Q: The target is the transposase IS204/IS1001/IS1096/IS1165 zinc-finger domain-containing protein.

Target sequence: MRATTAFNTLLGLEGVVVEDVGFADDQVKVAVRLRRKKLLCPVAGCGFTTRSRVDTRPEDSWWRSLDLGAWKTIVTARLRRLDCPCHGVLVEQVGFARHRVRCTRDFEDLVAWCASKMESR

Starting minibinder: SLSDEELLEEARRFVRRHAGEGAREVSERELREFVARYRAIIERSGMDLEAHMDFHFYDYIRAPPEIAVRRLERFARMPPEDREFLLEAAQ

Structure prediction before any mutation:
Amino acid sequence: MRATTAFNTLLGLEGVVVEDVGFADDQVKVAVRLRRKKLLCPVAGCGFTTRSRVDTRPEDSWWRSLDLGAWKTIVTARLRRLDCPCHGVLVEQVGFARHRVRCTRDFEDLVAWCASKMESR
Amino acid sequence: SLSDEELLEEARRFVRRHAGEGAREVSERELREFVARYRAIIERSGMDLEAHMDFHFYDYIRAPPEIAVRRLERFARMPPEDREFLLEAAQ
């Protein structure tokens, strides 16, 4: 309980509520749910939203995020699927990661930062 | 407590110790700026400057600079109980 409040505040991931935090091996797994009730079509430029889900996926989706101390941070969520009029049945887009990418935007920013520094050496 | 130059030297040692562990490179100028912000935030919050350095410096070198500073600010605004929990969990 205190762990979920602390992680929710510290991580500040867009549009989520932290529901559970688990520590194992070298990882902290942060289970979240999306705060928004509307599902968003993940196709760039589409913009379709709906409150009607097709289903909720049975398996967790996961993303690598920025480390916390010595812990690798893995964000998990059970995502929903929507039926987009233009694109069919798709997993909803999340605010903290690009569609079908297994890391958060924050982690992508770190990688991009490191790559830009290496190119000038 | 540490002087500004002593704190900066601790930060330099930390960066050297963790080089190549997924840490981003940090210029001397960037490090001076972070150390100054770190001191200001920690002291304003009444926290012990030295007690939490490893956690925050580790976060700083493994995150984009703006995100690391924002996390430090969030940490400083938490109730003390939540801060202690995170520090214990990070060990």

A: All structures and binding effects discussed here are predicted by computation rather than measured.

Q: The first mutant is E25Y/Y58F/I67H/A90F. The binder's Glu25 forms a salt bridge with target Arg121, its Tyr58 rests on target Gly69 and Ala70, its Ile67 meets target Leu66 and Asp106, and its Ala90 grazes target Ala70 and Trp71. What happens to the interaction?

A: It is predicted to tighten greatly, making this the working design. Phe90 nestles among target Phe7, Leu10, Phe23, Leu68 and Trp71, its backbone hydrogen-bonding to Trp71. Phe58 and His67 keep the old partners, while Tyr25 has no steady contact. Filling that hydrophobic patch plausibly helps, but no change can take the credit alone.

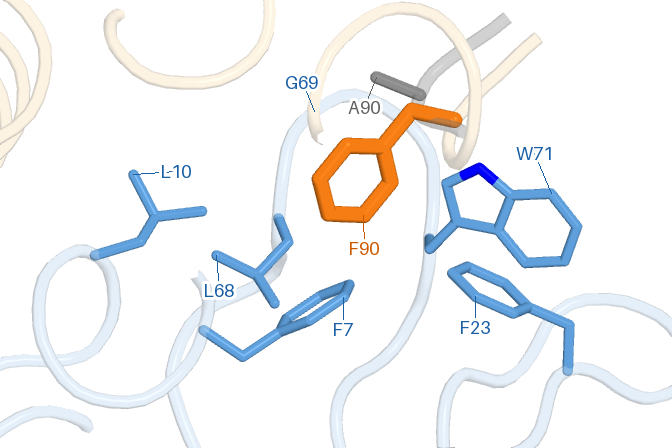
A90F, with the old side chain gray, the new one orange, and target Phe7, Leu10, Phe23, Leu68 and Trp71 blue. These views use one predicted model apiece and draw its polar contacts as dashes; only those that persist from model to model count as bonds in the text.

Q: Binder Arg71 touches target Leu10 and Leu68 and hydrogen-bonds to the target backbone at Asp67. Does binding get worse or better with R71S?

A: Much worse, most likely. No reliable bound arrangement emerges. Serine is probably too short to reach arginine's partners.

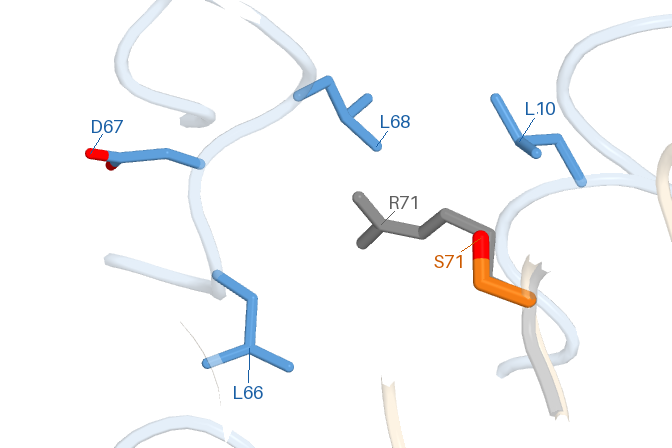
R71S beside target Leu10, Leu66, Asp67 and Leu68.

Q: Binder Phe85 lies against target Ala3. Is it correct that F85I outperforms the working design?

A: Correct; it is predicted to bind better and is carried forward. Ile85 touches target Met1 and Ala3, and binder Ala89 gains target Phe7. The smaller hydrophobic side chain may let this helix settle more snugly.

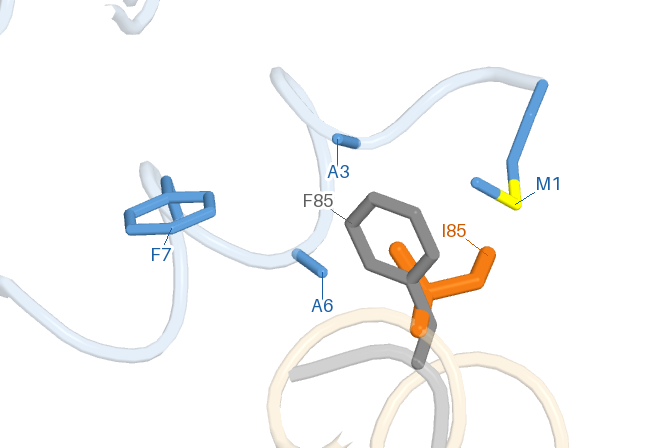
F85I beside target Met1, Ala3, Ala6 and Phe7.

Q: Binder His67 touches target Leu66 and now hydrogen-bonds to target Asp106 and Asp109. Would H67I leave binding unaffected?

A: No, predicted binding drops, so histidine stays. Isoleucine still touches Leu66 and Asp106 but cannot make those hydrogen bonds. This reversal isolates an earlier change and suggests that the acidic patch prefers a polar partner.

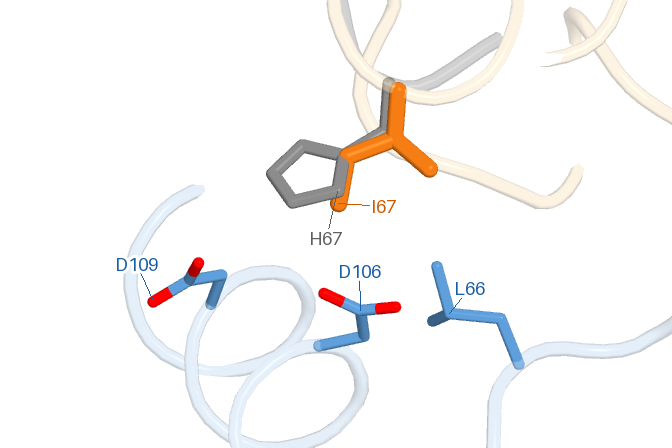
H67I beside target Leu66, Asp106 and Asp109.

Q: Pro64, in a binder loop, sits against target Leu66, Asp109, Leu110 and Trp113. Say what P64Y does to the interaction.

A: It loosens the modelled interaction. Tyrosine keeps those partners except Leu66, while binder Ala63 also loses Leu66 and binder His67 loses its hydrogen bonds. Compact, rigid proline may hold its neighbors in position.

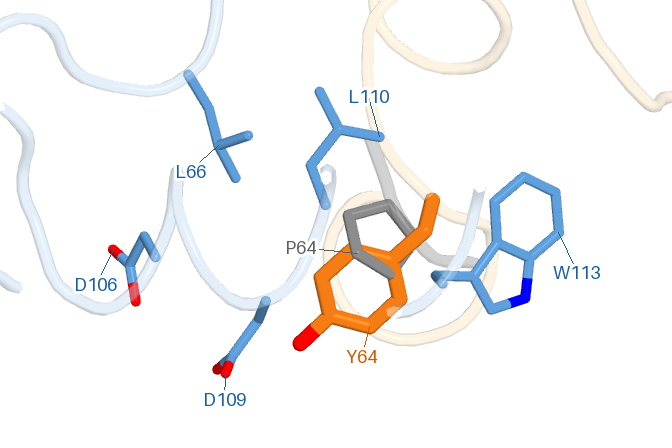
P64Y beside target Leu66, Asp109, Leu110 and Trp113.

Q: Binder Asp59 hydrogen-bonds to the target backbone at Gly69, binder Ala63 touches target Leu66, and binder His67 engages the acidic patch. Binder Glu21 has no steady partner. Is binding worse or better with E21A/D59S/A63S/H67E?

A: Far worse, by prediction. The binder docks differently, and none of the new residues holds a contact. Repulsion between Glu67 and the target's aspartates is plausible, though the changes cannot be separated.

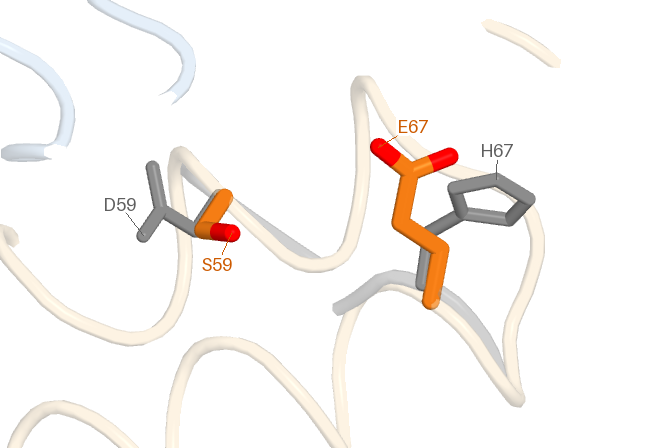
H67E and D59S, with the old binder laid onto the new pose and no target residue near enough to draw.

Q: D59Y replaces only that aspartate facing target Gly69. Does it outperform the working design?

A: No; predicted binding is on par, and the working design stays. Tyr59 trades the hydrogen bond for contact with target Leu10. Binder Tyr25 gains target Trp113 and Met118, while binder Phe55 loses target Leu68 and Gly69. The gains and losses may cancel.

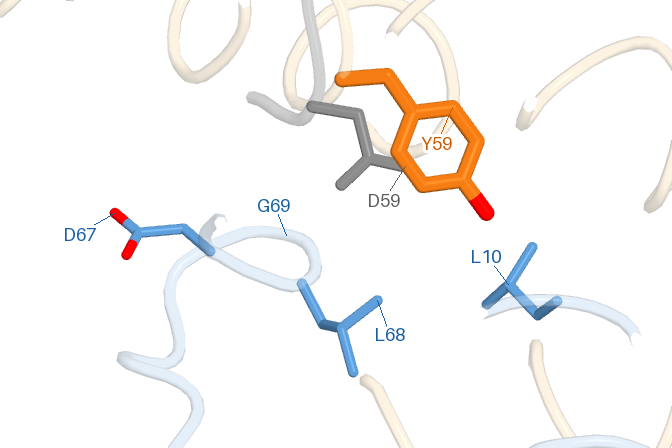
D59Y beside target Leu10, Asp67, Leu68 and Gly69.

Q: R71Q replaces the arginine bonded to target Asp67's backbone. Is it true that binding is unaffected?

A: No, it is expected to drop. Gln71 keeps target Leu10 but loses target Leu68 and the backbone bond. Glutamine can donate hydrogen bonds, yet apparently lacks the reach needed here.

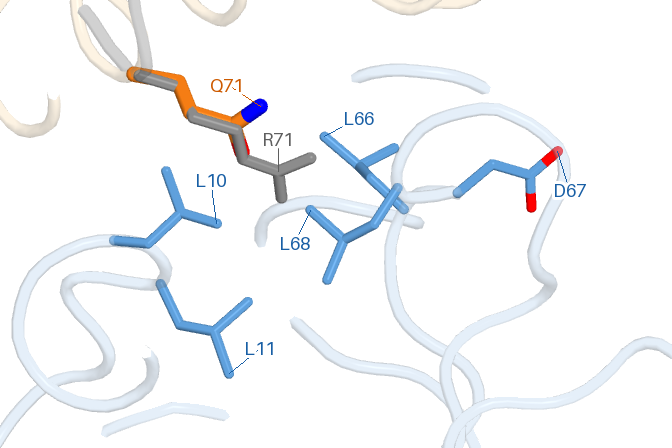
R71Q beside target Leu10, Asp67 and Leu68.

Q: Binder Arg62 forms a salt bridge with target Asp67 and hydrogen-bonds to target Ala70's backbone. The binder's Arg24 brushes target Trp113 and Cys114, its Met78 covers target Thr9 and Leu10, and its Asp82 meets target Ala6. What does R24K/R62P/M78K/D82E do?

A: It sharply loosens the predicted interaction, leaving no dependable pose. Proline removes arginine's bonding group and may disturb the helix, while lysine puts charge beside a leucine. Either could contribute.

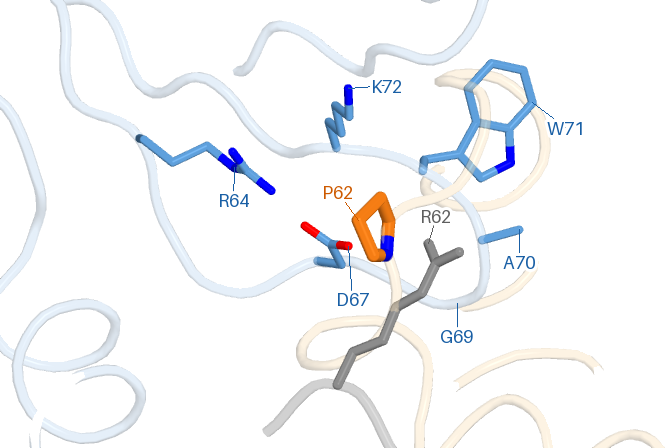
R62P laid onto the earlier design's pose, near target Arg64, Asp67 and Ala70.

Q: Binder Arg74 touches target Gly12 and hydrogen-bonds to the target backbone at Thr9, Leu10 and Leu11. Does R74Q make binding worse or better?

A: Much worse, the prediction says. Gln74 only skims Thr9 and Leu10, and binder His67 loses its hydrogen bonds. Arginine probably caps the end of this target helix, where exposed carbonyl oxygens welcome a positive donor.

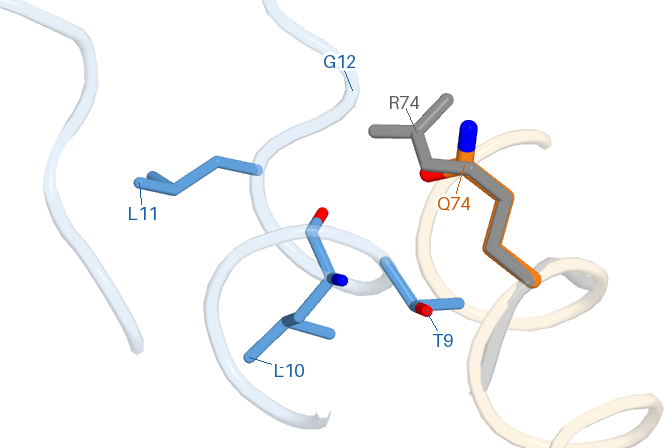
R74Q beside target Thr9, Leu10, Leu11 and Gly12.

Q: R71V puts a branched hydrophobic residue where arginine meets target Leu10, Asp67 and Leu68. Is it correct that this beats the working design?

A: Incorrect; it is predicted to underperform. Val71 keeps only Leu10, and binder His67's hydrogen bonds disappear. Hydrophobic contact alone seems insufficient.

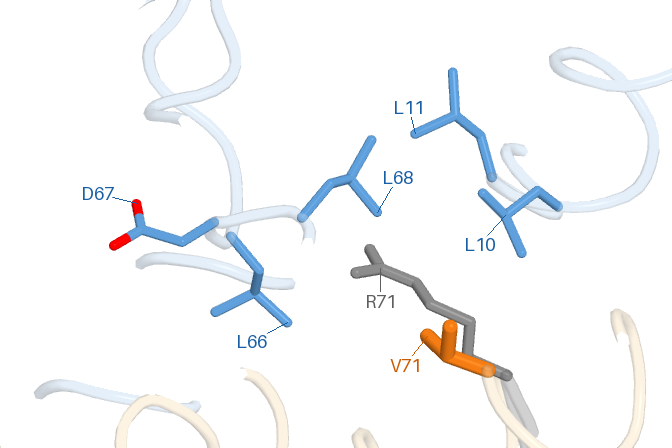
R71V beside target Leu10, Asp67 and Leu68.

Q: R71L offers those same partners of arginine a longer side chain than valine. Would binding be unaffected?

A: No, computed binding falls steeply. Leu71 also keeps only target Leu10, and binder Arg62 loses its bond to target Ala70. Losing arginine's backbone bond probably matters again, though the contacts don't explain why leucine fares worse than valine.

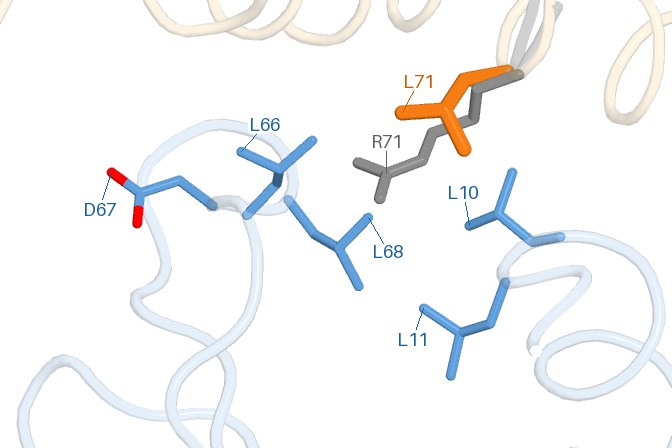
R71L beside target Leu10, Asp67 and Leu68.

Q: R62V/R71M/L86I/A89L replaces both arginines holding target Asp67. It also alters binder Leu86, against target Ala6, Phe7 and Leu10, and binder Ala89, against target Phe7 and Phe23. Say what it does to the interaction.

A: It greatly weakens the modelled interaction. Ile86 and Leu89 keep the old partners, but Val62 merely touches Asp67 and Met71 meets only Leu10. Losing the arginines' polar bonds is the likeliest cause, though this mutant doesn't isolate it.

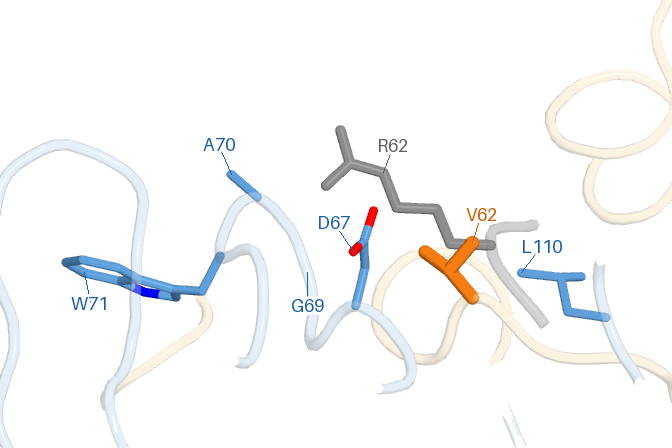
R62V beside target Asp67, Gly69 and Ala70.

Q: R71F/R74K/F75L/F90Y changes two arginines bonded to the target backbone, plus binder Phe75, on target Leu10, and binder Phe90, in the hydrophobic patch. Is binding worse or better?

A: Far worse, most likely. The binder cannot be placed with confidence, so its contacts are unknown. Lost backbone bonds or a buried tyrosine hydroxyl could each play a part.

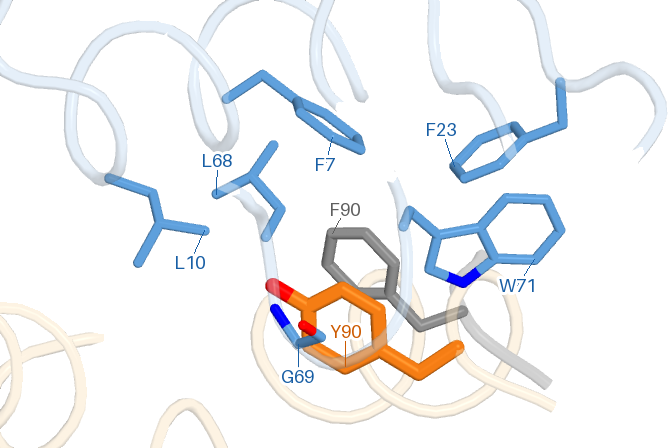
F90Y laid onto the earlier design's pose, near target Phe7, Leu10, Phe23, Leu68 and Trp71.

Q: Binder Phe55 lies over target Leu68 and Gly69. Does F55E outperform the working design?

A: No; predicted binding is much weaker. Glu55 makes no lasting contact, and binder Arg62 loses its bond to target Ala70. A carboxylate probably prefers water to the uncharged surface that the ring covers.

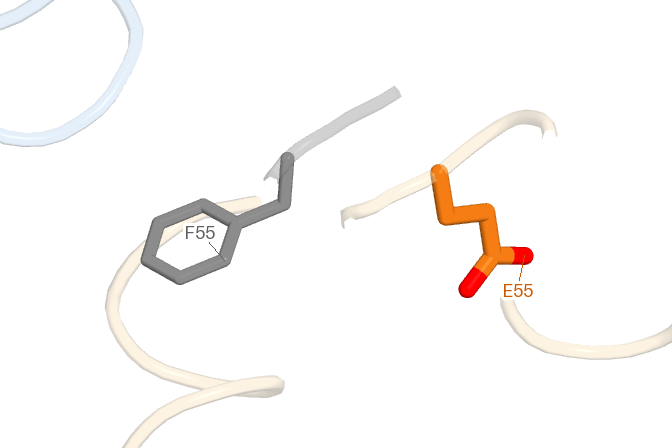
F55E, with the old binder laid onto the new pose and no target residue near enough to draw.

Q: R74K keeps the charge of the arginine bonded to target Thr9, Leu10 and Leu11. Is it true that binding is unaffected?

A: No, predicted binding drops, though less than with glutamine. Lys74 touches Leu10 but makes none of the backbone bonds. Charge may help, but arginine's broad, forked tip seems needed to span them.

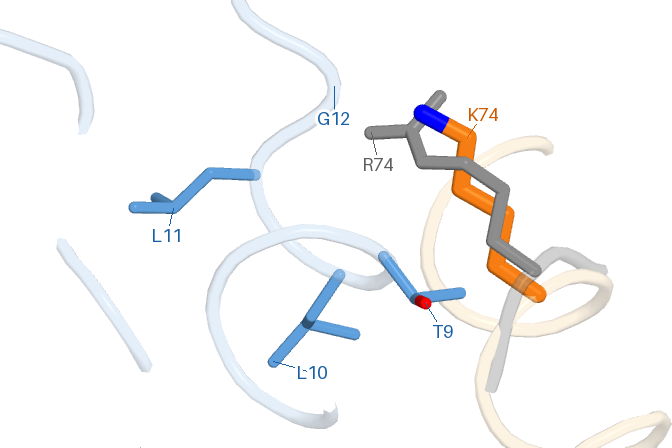
R74K beside target Thr9, Leu10, Leu11 and Gly12.

Q: D59N puts an amide in place of the aspartate bonded to target Gly69's backbone. What does it do to the interaction?

A: It tightens the predicted interaction and joins the working design. Asn59 keeps the bond, although binder Phe55 loses target Leu68 and binder Ile85 loses target Met1. The contacts don't explain the gain. A neutral group may cost less to withdraw from water, a benefit that tyrosine could have offset by losing the bond.

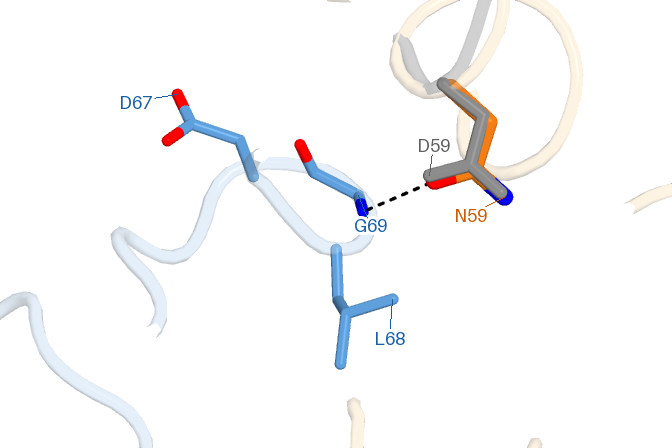
D59N beside target Asp67, Leu68 and Gly69.

Q: Binder Arg62 still pairs with target Asp67 and bonds to target Ala70's backbone. Does binding get worse or better with R62L?

A: It is expected to get much worse. Leu62 loses both links and only grazes target Leu110, while binder Ala63 and Pro64 slip off target Leu66. Arginine's polar bonds appear to anchor this region.

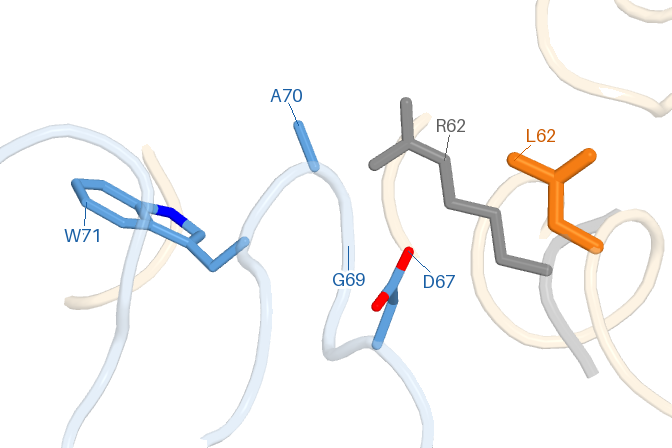
R62L beside target Asp67, Gly69, Ala70 and Trp71.

Q: Which design is best overall?

A: The one carrying E25Y/Y58F/D59N/I67H/F85I/A90F. It is predicted to bind far better than the start, with a confidently modelled interface.

Its sequence: SLSDEELLEEARRFVRRHAGEGARYVSERELREFVARYRAIIERSGMDLEAHMDFHFFNYIRAPPEHAVRRLERFARMPPEDREILLEAFQ

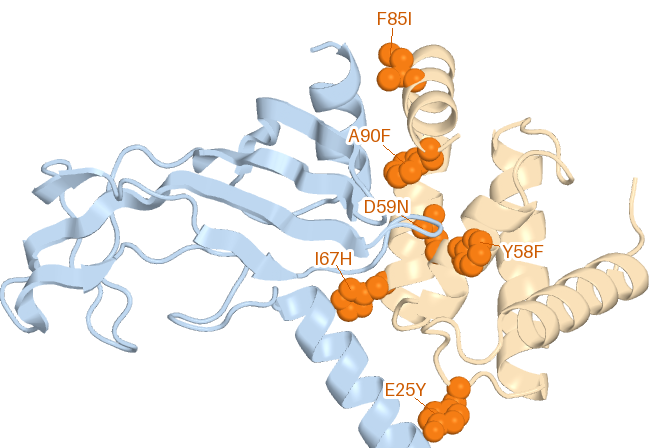
The whole final complex, with the target pale blue, the binder pale orange and side chains that differ from the start as orange spheres.

Q: What does this target want from a binder?

A: The predictions favor hydrogen bonds to its exposed backbone. Binder Arg62 and Arg71 grip the target loop around Asp67 and Ala70, with Arg62 adding a salt bridge, and binder Arg74 caps the target helix ending at Leu11. They also favor a neutral asparagine at binder position 59, histidine at 67 facing the target's aspartates, and proline at 64.

For packing, they favor phenylalanine at binder position 55 and isoleucine over phenylalanine at 85. The binder's hydrophobic Leu86, Ala89 and Phe90 cover the patch around target Phe7, though their separate contributions are untested.

They argue against replacing those three arginines, even with lysine at 74, and against a bulky ring at 64, a purely hydrophobic residue at 67, or negative charge at 55 and possibly 67.